# Fitting a helical minibinder to ubiquitin-like protein 5

The site on ubiquitin-like protein 5 from Drosophila melanogaster posed a problem of mixed chemistry. Aromatic side chains on a loop lay near a short strand, a lysine and acidic residues. A binder for such a surface had to cover the nonpolar parts while leaving polar groups with either water or a suitable partner.

Target sequence: MIEITCNDRLGKKVRVKCNPDDTIGDLKKLIAAQTGTKHEKIVLKKWYTIFKDPIRLSDYEIHDGMNLELYYQ

Starting minibinder, 93 residues: SKLLPVKLIAVINEIFELLADRLDEETLSRLEDIFERVIEKLNELIDEEASDDEEIEKYRRKLKKVRKEAKRDASAAVRFIKVLKEVEKMLNQ

Backbone model:
């Protein structure tokens, strides 16, 4: 179990507990449930990397306490 | 395999995070230009599910050495830019 902080453009922080074996798609669903949004609308980024839904958090080496950028489209 | 390009992205992102707030504007601008292009190409490679695993692992090892240098000294940015340009060339062939 790790905790990820997702920061949106307005400076709002969404803290999400998840598993390293979850996919980015799974993480988006967790964020959507917590925020009352639709997971299909969520884009997660770090620098220039747009994270792809089928890839696991562990494959991107996303670790406990990491900050991700959260966008809605 | 698509996992090797993903792992290369991970080490590149980590090196940038170590260096970004320690660089002058000119060096940061040069780094961001090549960084963005390399990441875009790697993302395309992941989508195509085609990669030269031997070449990617070679550059992953080189970048792990750059990561060690970056933990000690921001001058590692010069070598980081050089290795990223080599990666870009590999991806364009």
């Amino acid at each position: 179990m790790i905790e990820i902080t997702c920061n949106d453009r307005l400076g709002k922080k969404v803290r999400v507990k998840c598993n390293p074996d979850d996919t980015i798609g799974d993480l988006k669903k967790l964020i959507a449930a917590q925020t009352g949004t639709k997971h299909e609308k969520i884009v997660l980024k770090k620098w220039y990397t747009i994270f792809k839904d089928p890839i696991r958090l562990s494959d991107y080496e996303i670790h406990d306490g990491m900050n991700l950028e959260l966008y809605y489209q | 395999s698509k996992l090797l390009p993903v792992k290369l992205i991970a080490v590149i992102n980590e090196i940038f995070e170590l260096l970004a707030d320690r660089l002058d504007e000119e060096t940061l601008s040069r780094l961001e230009d090549i960084f963005e292009r390399v990441i875009e190409k790697l993302n395309e490679l992941i989508d195509e599910e085609a990669s030269d695993d031997e070449e990617i692992e070679k550059y992953r090892r080189k970048l792990k050495k750059v990561r060690k240098e970056a933990k000690r000294d921001a001058s590692a940015a010069v070598r980081f830019i050089k290795v990223l340009k080599e990666v870009e060339k590999m991806l364009n062939q």

All structures and binding outcomes here were predictions about the interface, and none was checked by experiment.

The binder's helix 1 ran past target Trp47, Thr49 and the stretch from Asp59 to Glu61, while its helix 2 lay mainly against target Tyr48 and Lys52. Every substitution was made in the binder, and each mutant was compared with the parent sequence, meaning the best design up to that point.

## 1. Glu14Lys

Binder Glu14, on helix 1, sat close to the like-charged target Glu61. Replacing it with lysine gave a better predicted binder. Lys14 made no lasting contact with the target in this model, so the gain probably came from relieving repulsion between carboxylates. The substitution became part of the parent sequence.

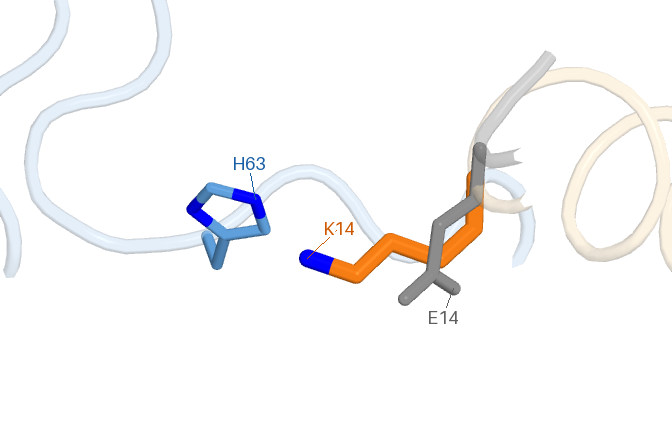
Glu14Lys is shown near target His63, with the old side chain in gray, the new one in orange and the target in blue. The close-ups each come from a single predicted structure, whose polar contacts are dashed; some don't hold up in repeat predictions, and the text doesn't count them.

## 2. Ala10Tyr

The methyl group of binder Ala10, on helix 1, rested against target Tyr60 and Glu61. With tyrosine there, computed binding went down sharply, and alanine was retained. The mutant could not be placed reliably on the target, leaving its contacts unknown. A plausible reading was that the large ring did not fit where the helix approached so closely.

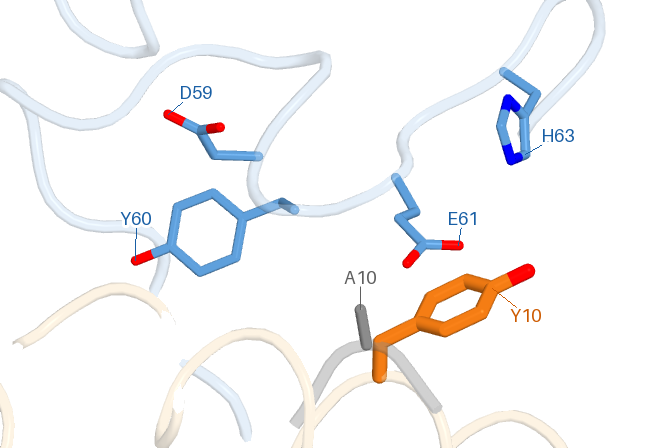
Ala10Tyr is shown with target Asp59, Tyr60, Glu61 and His63.

## 3. Glu17Leu

Further along helix 1, leucine replaced Glu17, which lay against target Trp47. The mutant was level with the parent sequence by the score and was not adopted. Leu17 touched the same tryptophan, suggesting that the methylene groups of glutamate already supplied whatever nonpolar contact was useful here.

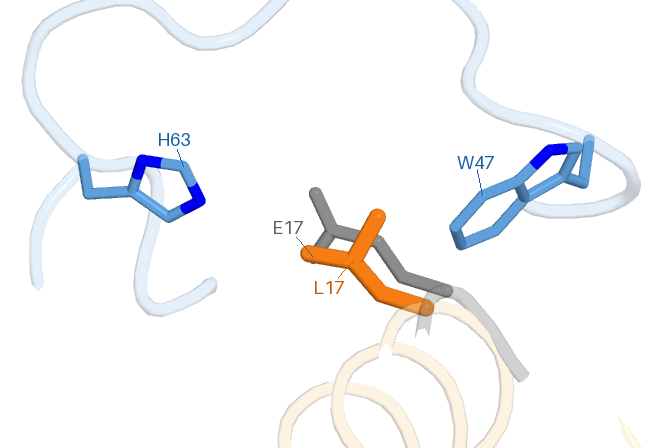
Glu17Leu appears beside target Trp47 and His63.

## 4. Leu3Ala

Binder Leu3, near the start of helix 1, leaned on target Asp59. Trimming it to alanine left predicted affinity essentially unchanged, and the parent sequence kept leucine. Ala3 only grazed the aspartate, so this contact between a hydrocarbon and a charged residue had apparently been worth little.

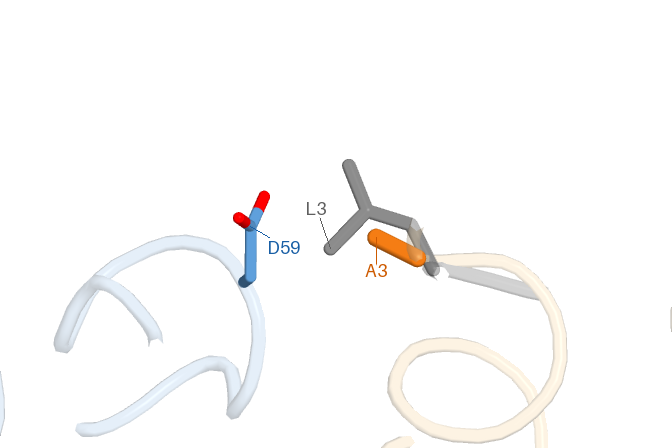
Leu3Ala is drawn with target Asp59.

## 5. Asn43Tyr

On helix 2, Asn43 formed a hydrogen bond to the backbone of target Tyr48. The tyrosine mutant was a poorer predicted binder and was set aside.

Tyr43 lay against target Thr49, Ile50 and Lys52, and hydrogen-bonded to target Tyr60 and the Ile50 backbone. Binder Glu32 also reached target Tyr48, but binder Ile39 lost its hold on target Tyr48 and Thr49. The ring may have displaced packing more valuable than the contacts it added.

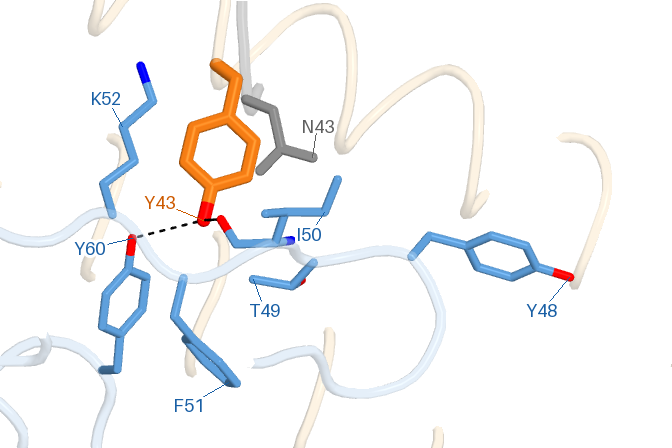
Asn43Tyr is shown among target Tyr48, Thr49, Ile50, Phe51, Lys52 and Tyr60.

## 6. Phe16Lys, Glu36Tyr and Asn43Ile

These substitutions spanned both interface helices. Binder Phe16 had touched target Trp47, while binder Glu36 had rested on target Tyr48 and binder Asn43 had hydrogen-bonded to that tyrosine's backbone. The combination was far inferior by the score, and none of it was kept. No dependable binding arrangement emerged. Losing an aromatic contact and a backbone bond could both have hurt, but the blame could not be assigned to any one substitution.

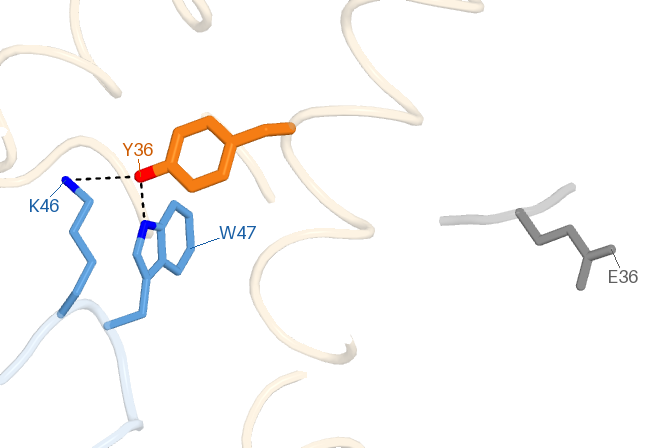
Glu36Tyr is shown with target Lys46 and Trp47, with the old binder superimposed on the new pose.

## 7. Ile46Asp

Aspartate replaced Ile46, a helix 2 residue in contact with target Lys52. Computed binding hardly moved, and the parent sequence stood. Asp46 found no stable partner, and binder Asp47 lost its salt bridge to target Lys52, although binder Asn43 gained a backbone hydrogen bond with that lysine. The changes may have offset one another, or this end of the interface may have contributed little.

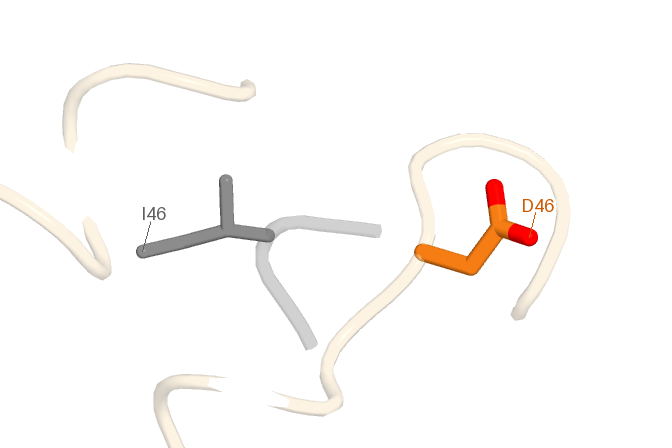
Ile46Asp is shown with the old binder overlaid on the new pose and no target residue near enough to draw.

## 8. Phe35Leu

Binder Phe35, on helix 2, contacted both Trp47 and Tyr48 in the target's loop. Exchanging it for leucine was expected to reduce affinity greatly, so phenylalanine stayed.

Leu35 reached only the tyrosine. Binder Ile39 also parted from target Tyr48, and binder Ala10 from target Tyr60, while new contacts from binder Glu32 and Asn43 did not compensate. Hydrophobicity alone seemed insufficient where a broad ring had spanned the neighboring aromatics.

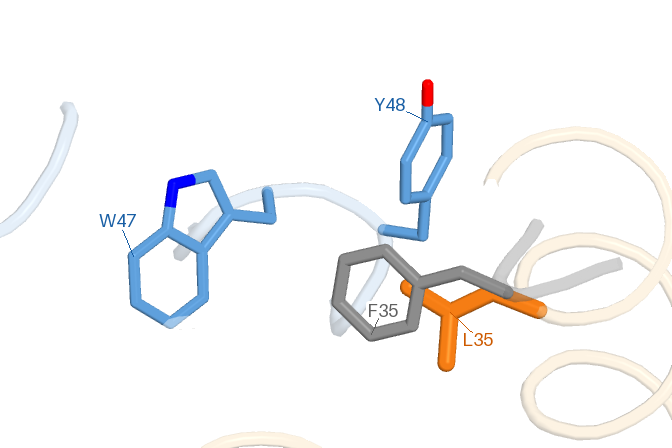
Phe35Leu appears with target Trp47 and Tyr48.

## 9. Phe35Gln

The same binder phenylalanine, lying against target Trp47 and Tyr48, was next changed to glutamine. This mutant was a much poorer predicted binder and was dropped. Gln35 merely brushed the tryptophan, and binder Ile39 again lost target Tyr48, although hydrogen bonds appeared from binder Glu17 to target His63 and from binder Glu32 to target Tyr48. With both a polar and an aliphatic replacement faring badly, the ring's size and shape appeared to matter.

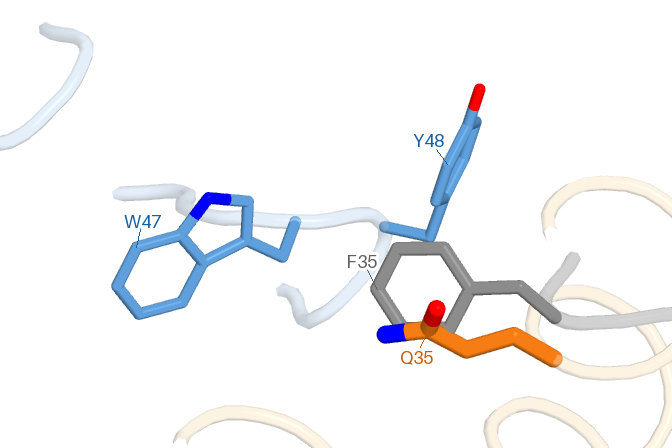
Phe35Gln is drawn beside target Trp47 and Tyr48.

## 10. Val6Ile

Binder Val6, on helix 1, nestled among target Ile55, Asp59 and Tyr60. Isoleucine, larger by one methylene group, was probably inferior by the score and was not carried forward. Ile6 touched the same residues, so the contacts did not explain the apparent decline.

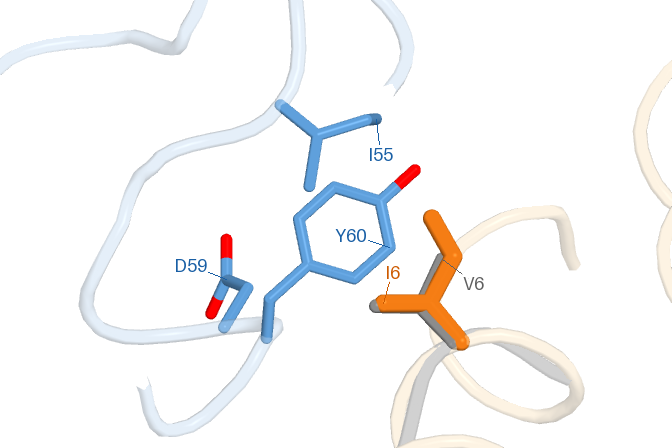
Val6Ile is shown among target Ile55, Asp59 and Tyr60.

## 11. Ile39Gln

Glutamine replaced Ile39, which extended from helix 2 onto target Tyr48 and Thr49. Computed binding fell steeply, and isoleucine was retained.

Gln39 hydrogen-bonded to the backbone of target Tyr48 and Ile50. On helix 1, Ser1 took over contact with target Asp59 from Leu3, and Ala10 lost target Tyr60 and Glu61. An amide gives up bonds to water on entering an interface, so its new bonds may have done little to repay the lost nonpolar packing.

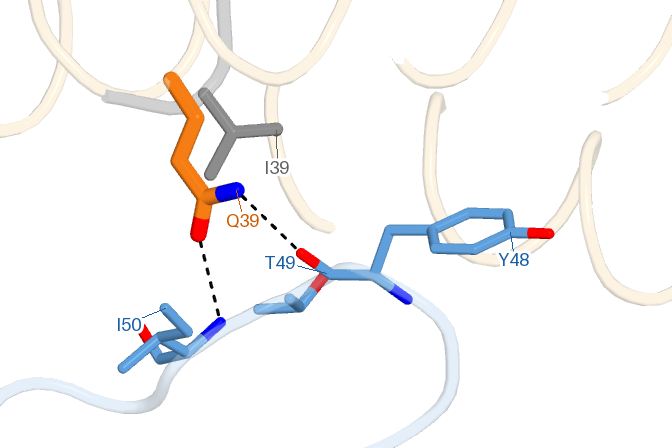
Ile39Gln is shown with target Tyr48, Thr49 and Ile50, with the old binder aligned to the new pose.

## 12. Phe16Trp

Binder Phe16, on helix 1, lay against target Trp47. Substituting tryptophan was expected to enhance affinity greatly, and this mutant became the parent sequence.

Trp16 kept the same partner, and its larger ring probably covered that residue more fully. Elsewhere, binder Glu32 gained packing and a hydrogen bond with target Tyr48, while binder Ala10 lost target Tyr60. Some of the benefit may therefore have come from a small resettling of the binder around the aromatic loop.

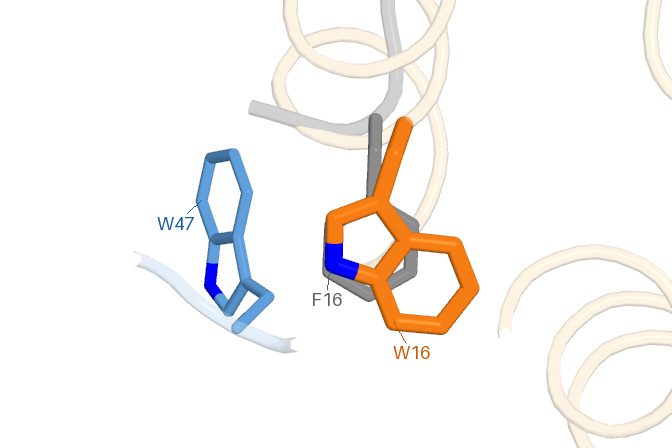
Phe16Trp appears next to target Trp47.

## 13. Ala20Lys

One turn further along helix 1, Ala20 had no persistent contact with the target. The lysine mutant was neither a better nor a poorer predicted binder, so alanine remained. Lys20 was long enough to reach target Trp47, but contact from a flexible chain apparently added little to a ring that was already well covered.

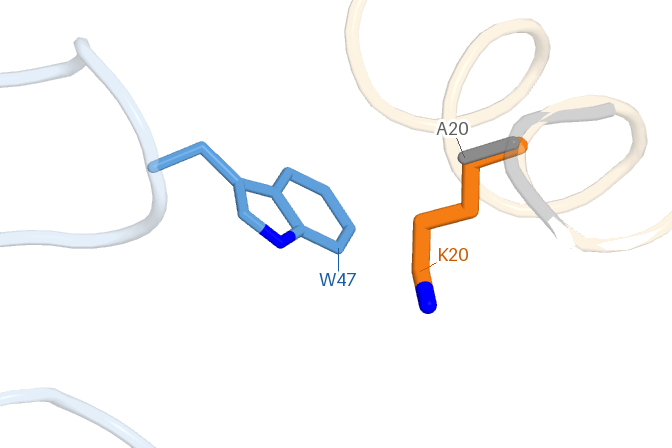
Ala20Lys is drawn with target Trp47.

## 14. Asn43Asp

In the current parent sequence, binder Asn43 hydrogen-bonded to the backbone of target Tyr48 and Ile50. With aspartate in its place, computed binding went down, and the substitution was rejected. Asp43 touched target Lys52 but made neither bond. Aspartate resembles asparagine in shape, yet its carboxylate cannot donate a hydrogen bond to a backbone carbonyl. Together with the tyrosine mutant, this suggested a need for a compact donor.

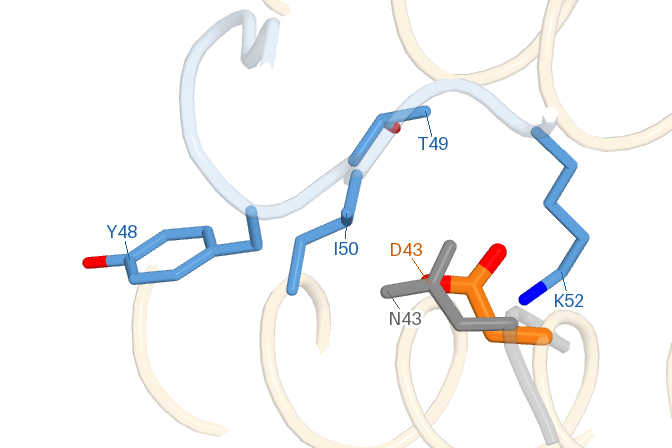
Asn43Asp is shown with target Tyr48, Thr49, Ile50 and Lys52.

## 15. Glu32Leu

Leucine replaced Glu32 on helix 2, which both lay against target Tyr48 and hydrogen-bonded to it. By the score, the mutant was markedly inferior, and it was discarded. Leu32 preserved the packing without the bond, and binder Ile46 lost contact with target Lys52. The likeliest inference was that this position needed a polar partner for the tyrosine hydroxyl.

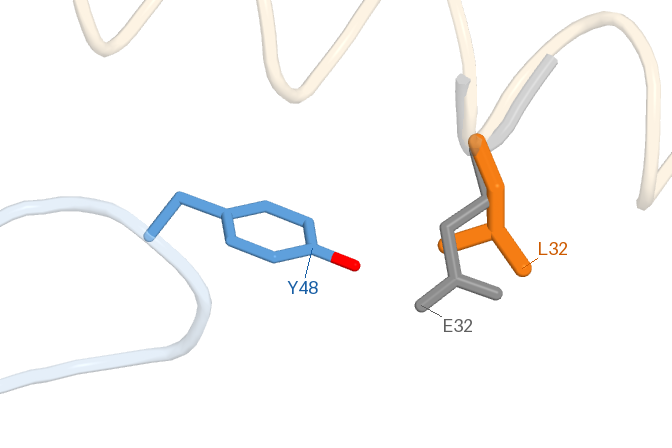
Glu32Leu appears beside target Tyr48.

## 16. Ala10Val, Glu32Asp and Glu36Arg

Before these substitutions, binder Ala10 touched target Glu61, and binder Glu32 and Glu36 flanked target Tyr48, the former with a hydrogen bond. The triple mutant was slightly superior by the score and became the parent sequence.

Val10 contacted target Tyr60 as well as Glu61, Asp32 preserved the bond and packing with target Tyr48, and Arg36 stayed against that ring. Binder Lys14 now formed a salt bridge with target Glu61. Fuller packing or a better charge balance might have helped, but no substitution was tested alone.

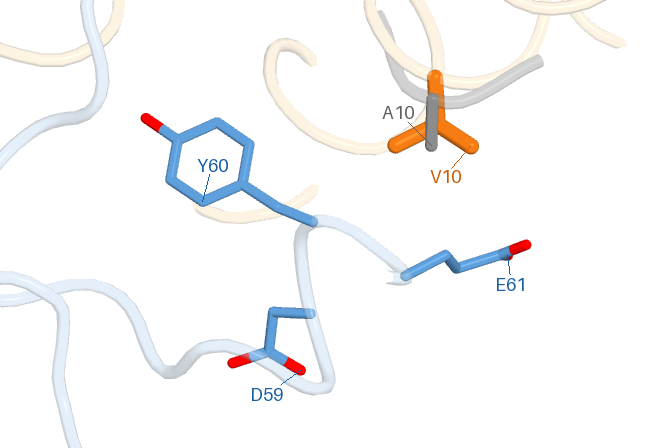
Ala10Val is shown with target Asp59, Tyr60 and Glu61.

## 17. Val6Trp, Val10Ile and Phe35Val

This mutant enlarged binder Val6, which touched target Ile55, Asp59 and Tyr60, and binder Val10, which touched target Tyr60 and Glu61. It also shortened binder Phe35, the partner of target Trp47 and Tyr48. The result was a far poorer predicted binder, and the parent sequence was kept. The modelled complex was too uncertain to interpret. Earlier mutants made the loss of Phe35 a reasonable suspect, although crowding along helix 1 could also have contributed.

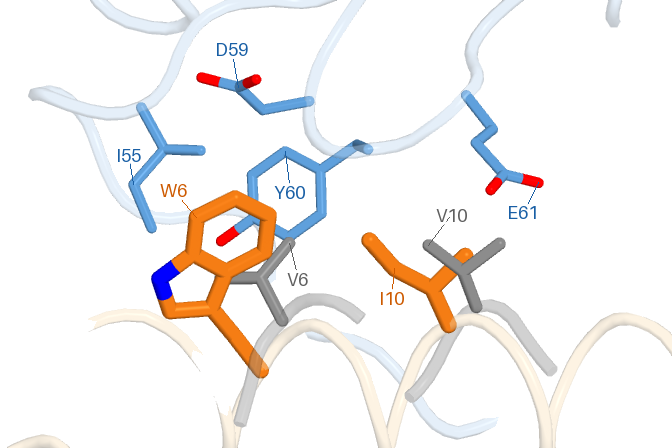
Val6Trp and Val10Ile are drawn with target Ile55, Asp59, Tyr60 and Glu61.

## 18. Glu48Lys

Binder Glu48 sat in a loop and had no regular partner on the target. Reversing its charge made no appreciable difference to computed binding, and glutamate stayed. Binder Lys48 likewise formed no lasting contact, which probably accounted for the neutral outcome. Binder Val6 lost touch with target Asp59 at no evident cost.

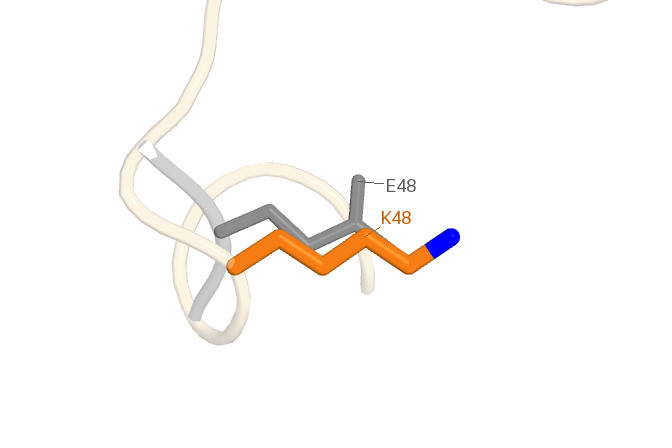
Glu48Lys is shown with no target residue close enough to include.

## 19. Lys14Gln

Glutamine replaced binder Lys14, by now in a salt bridge with target Glu61. Expected affinity stayed about the same, and lysine was retained. Gln14 hydrogen-bonded to that glutamate instead. A neutral residue serving equally well supported the idea that avoiding negative charge here mattered more than supplying positive charge.

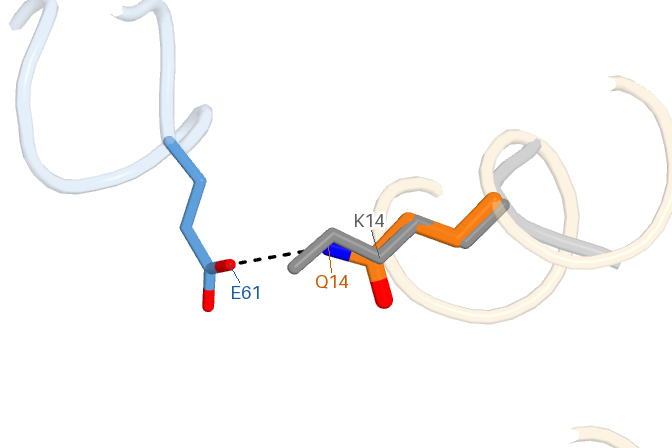
Lys14Gln appears with target Glu61.

## The final design and what the target favored

The best design overall was mutant 16, which carried Ala10Val, Glu14Lys, Phe16Trp, Glu32Asp and Glu36Arg. It was a far better predicted binder than the starting design, and its interface was modelled with confidence.

Final sequence: SKLLPVKLIVVINKIWELLADRLDEETLSRLDDIFRRVIEKLNELIDEEASDDEEIEKYRRKLKKVRKEAKRDASAAVRFIKVLKEVEKMLNQ

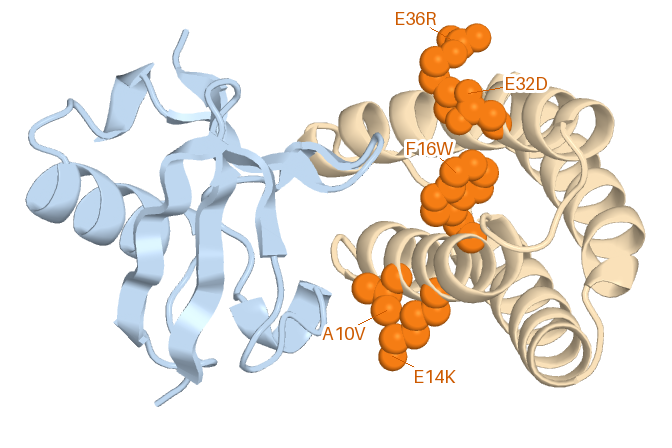
The whole final complex is shown with the target in pale blue, the binder in pale orange and the side chains that differ from the start as orange spheres.

Above all, the predictions favored close coverage of target Trp47 and Tyr48. On the binder, that meant tryptophan at 16, phenylalanine at 35, a nonpolar side chain such as isoleucine at 39, and a hydrogen-bond acceptor such as aspartate or glutamate at 32. Asparagine was preferred at 43 for bonding to the target's backbone. Binder Ile9 and Asn13 contacted target Thr49 but were never varied.

Facing target Asp59, Tyr60 and Glu61, the predictions favored small nonpolar binder residues, with valine at 6 and alanine or valine at 10, along with lysine or glutamine at 14. Binder positions 3, 17, 20, 46 and 48 tolerated the substitutions tried.

The changes to avoid, by these predictions, were an acid at binder position 14, a bulky ring at 10, a ring or an acid at 43, a purely nonpolar residue at 32, and any trade of the packing at 35 or 39 for smaller or more polar side chains.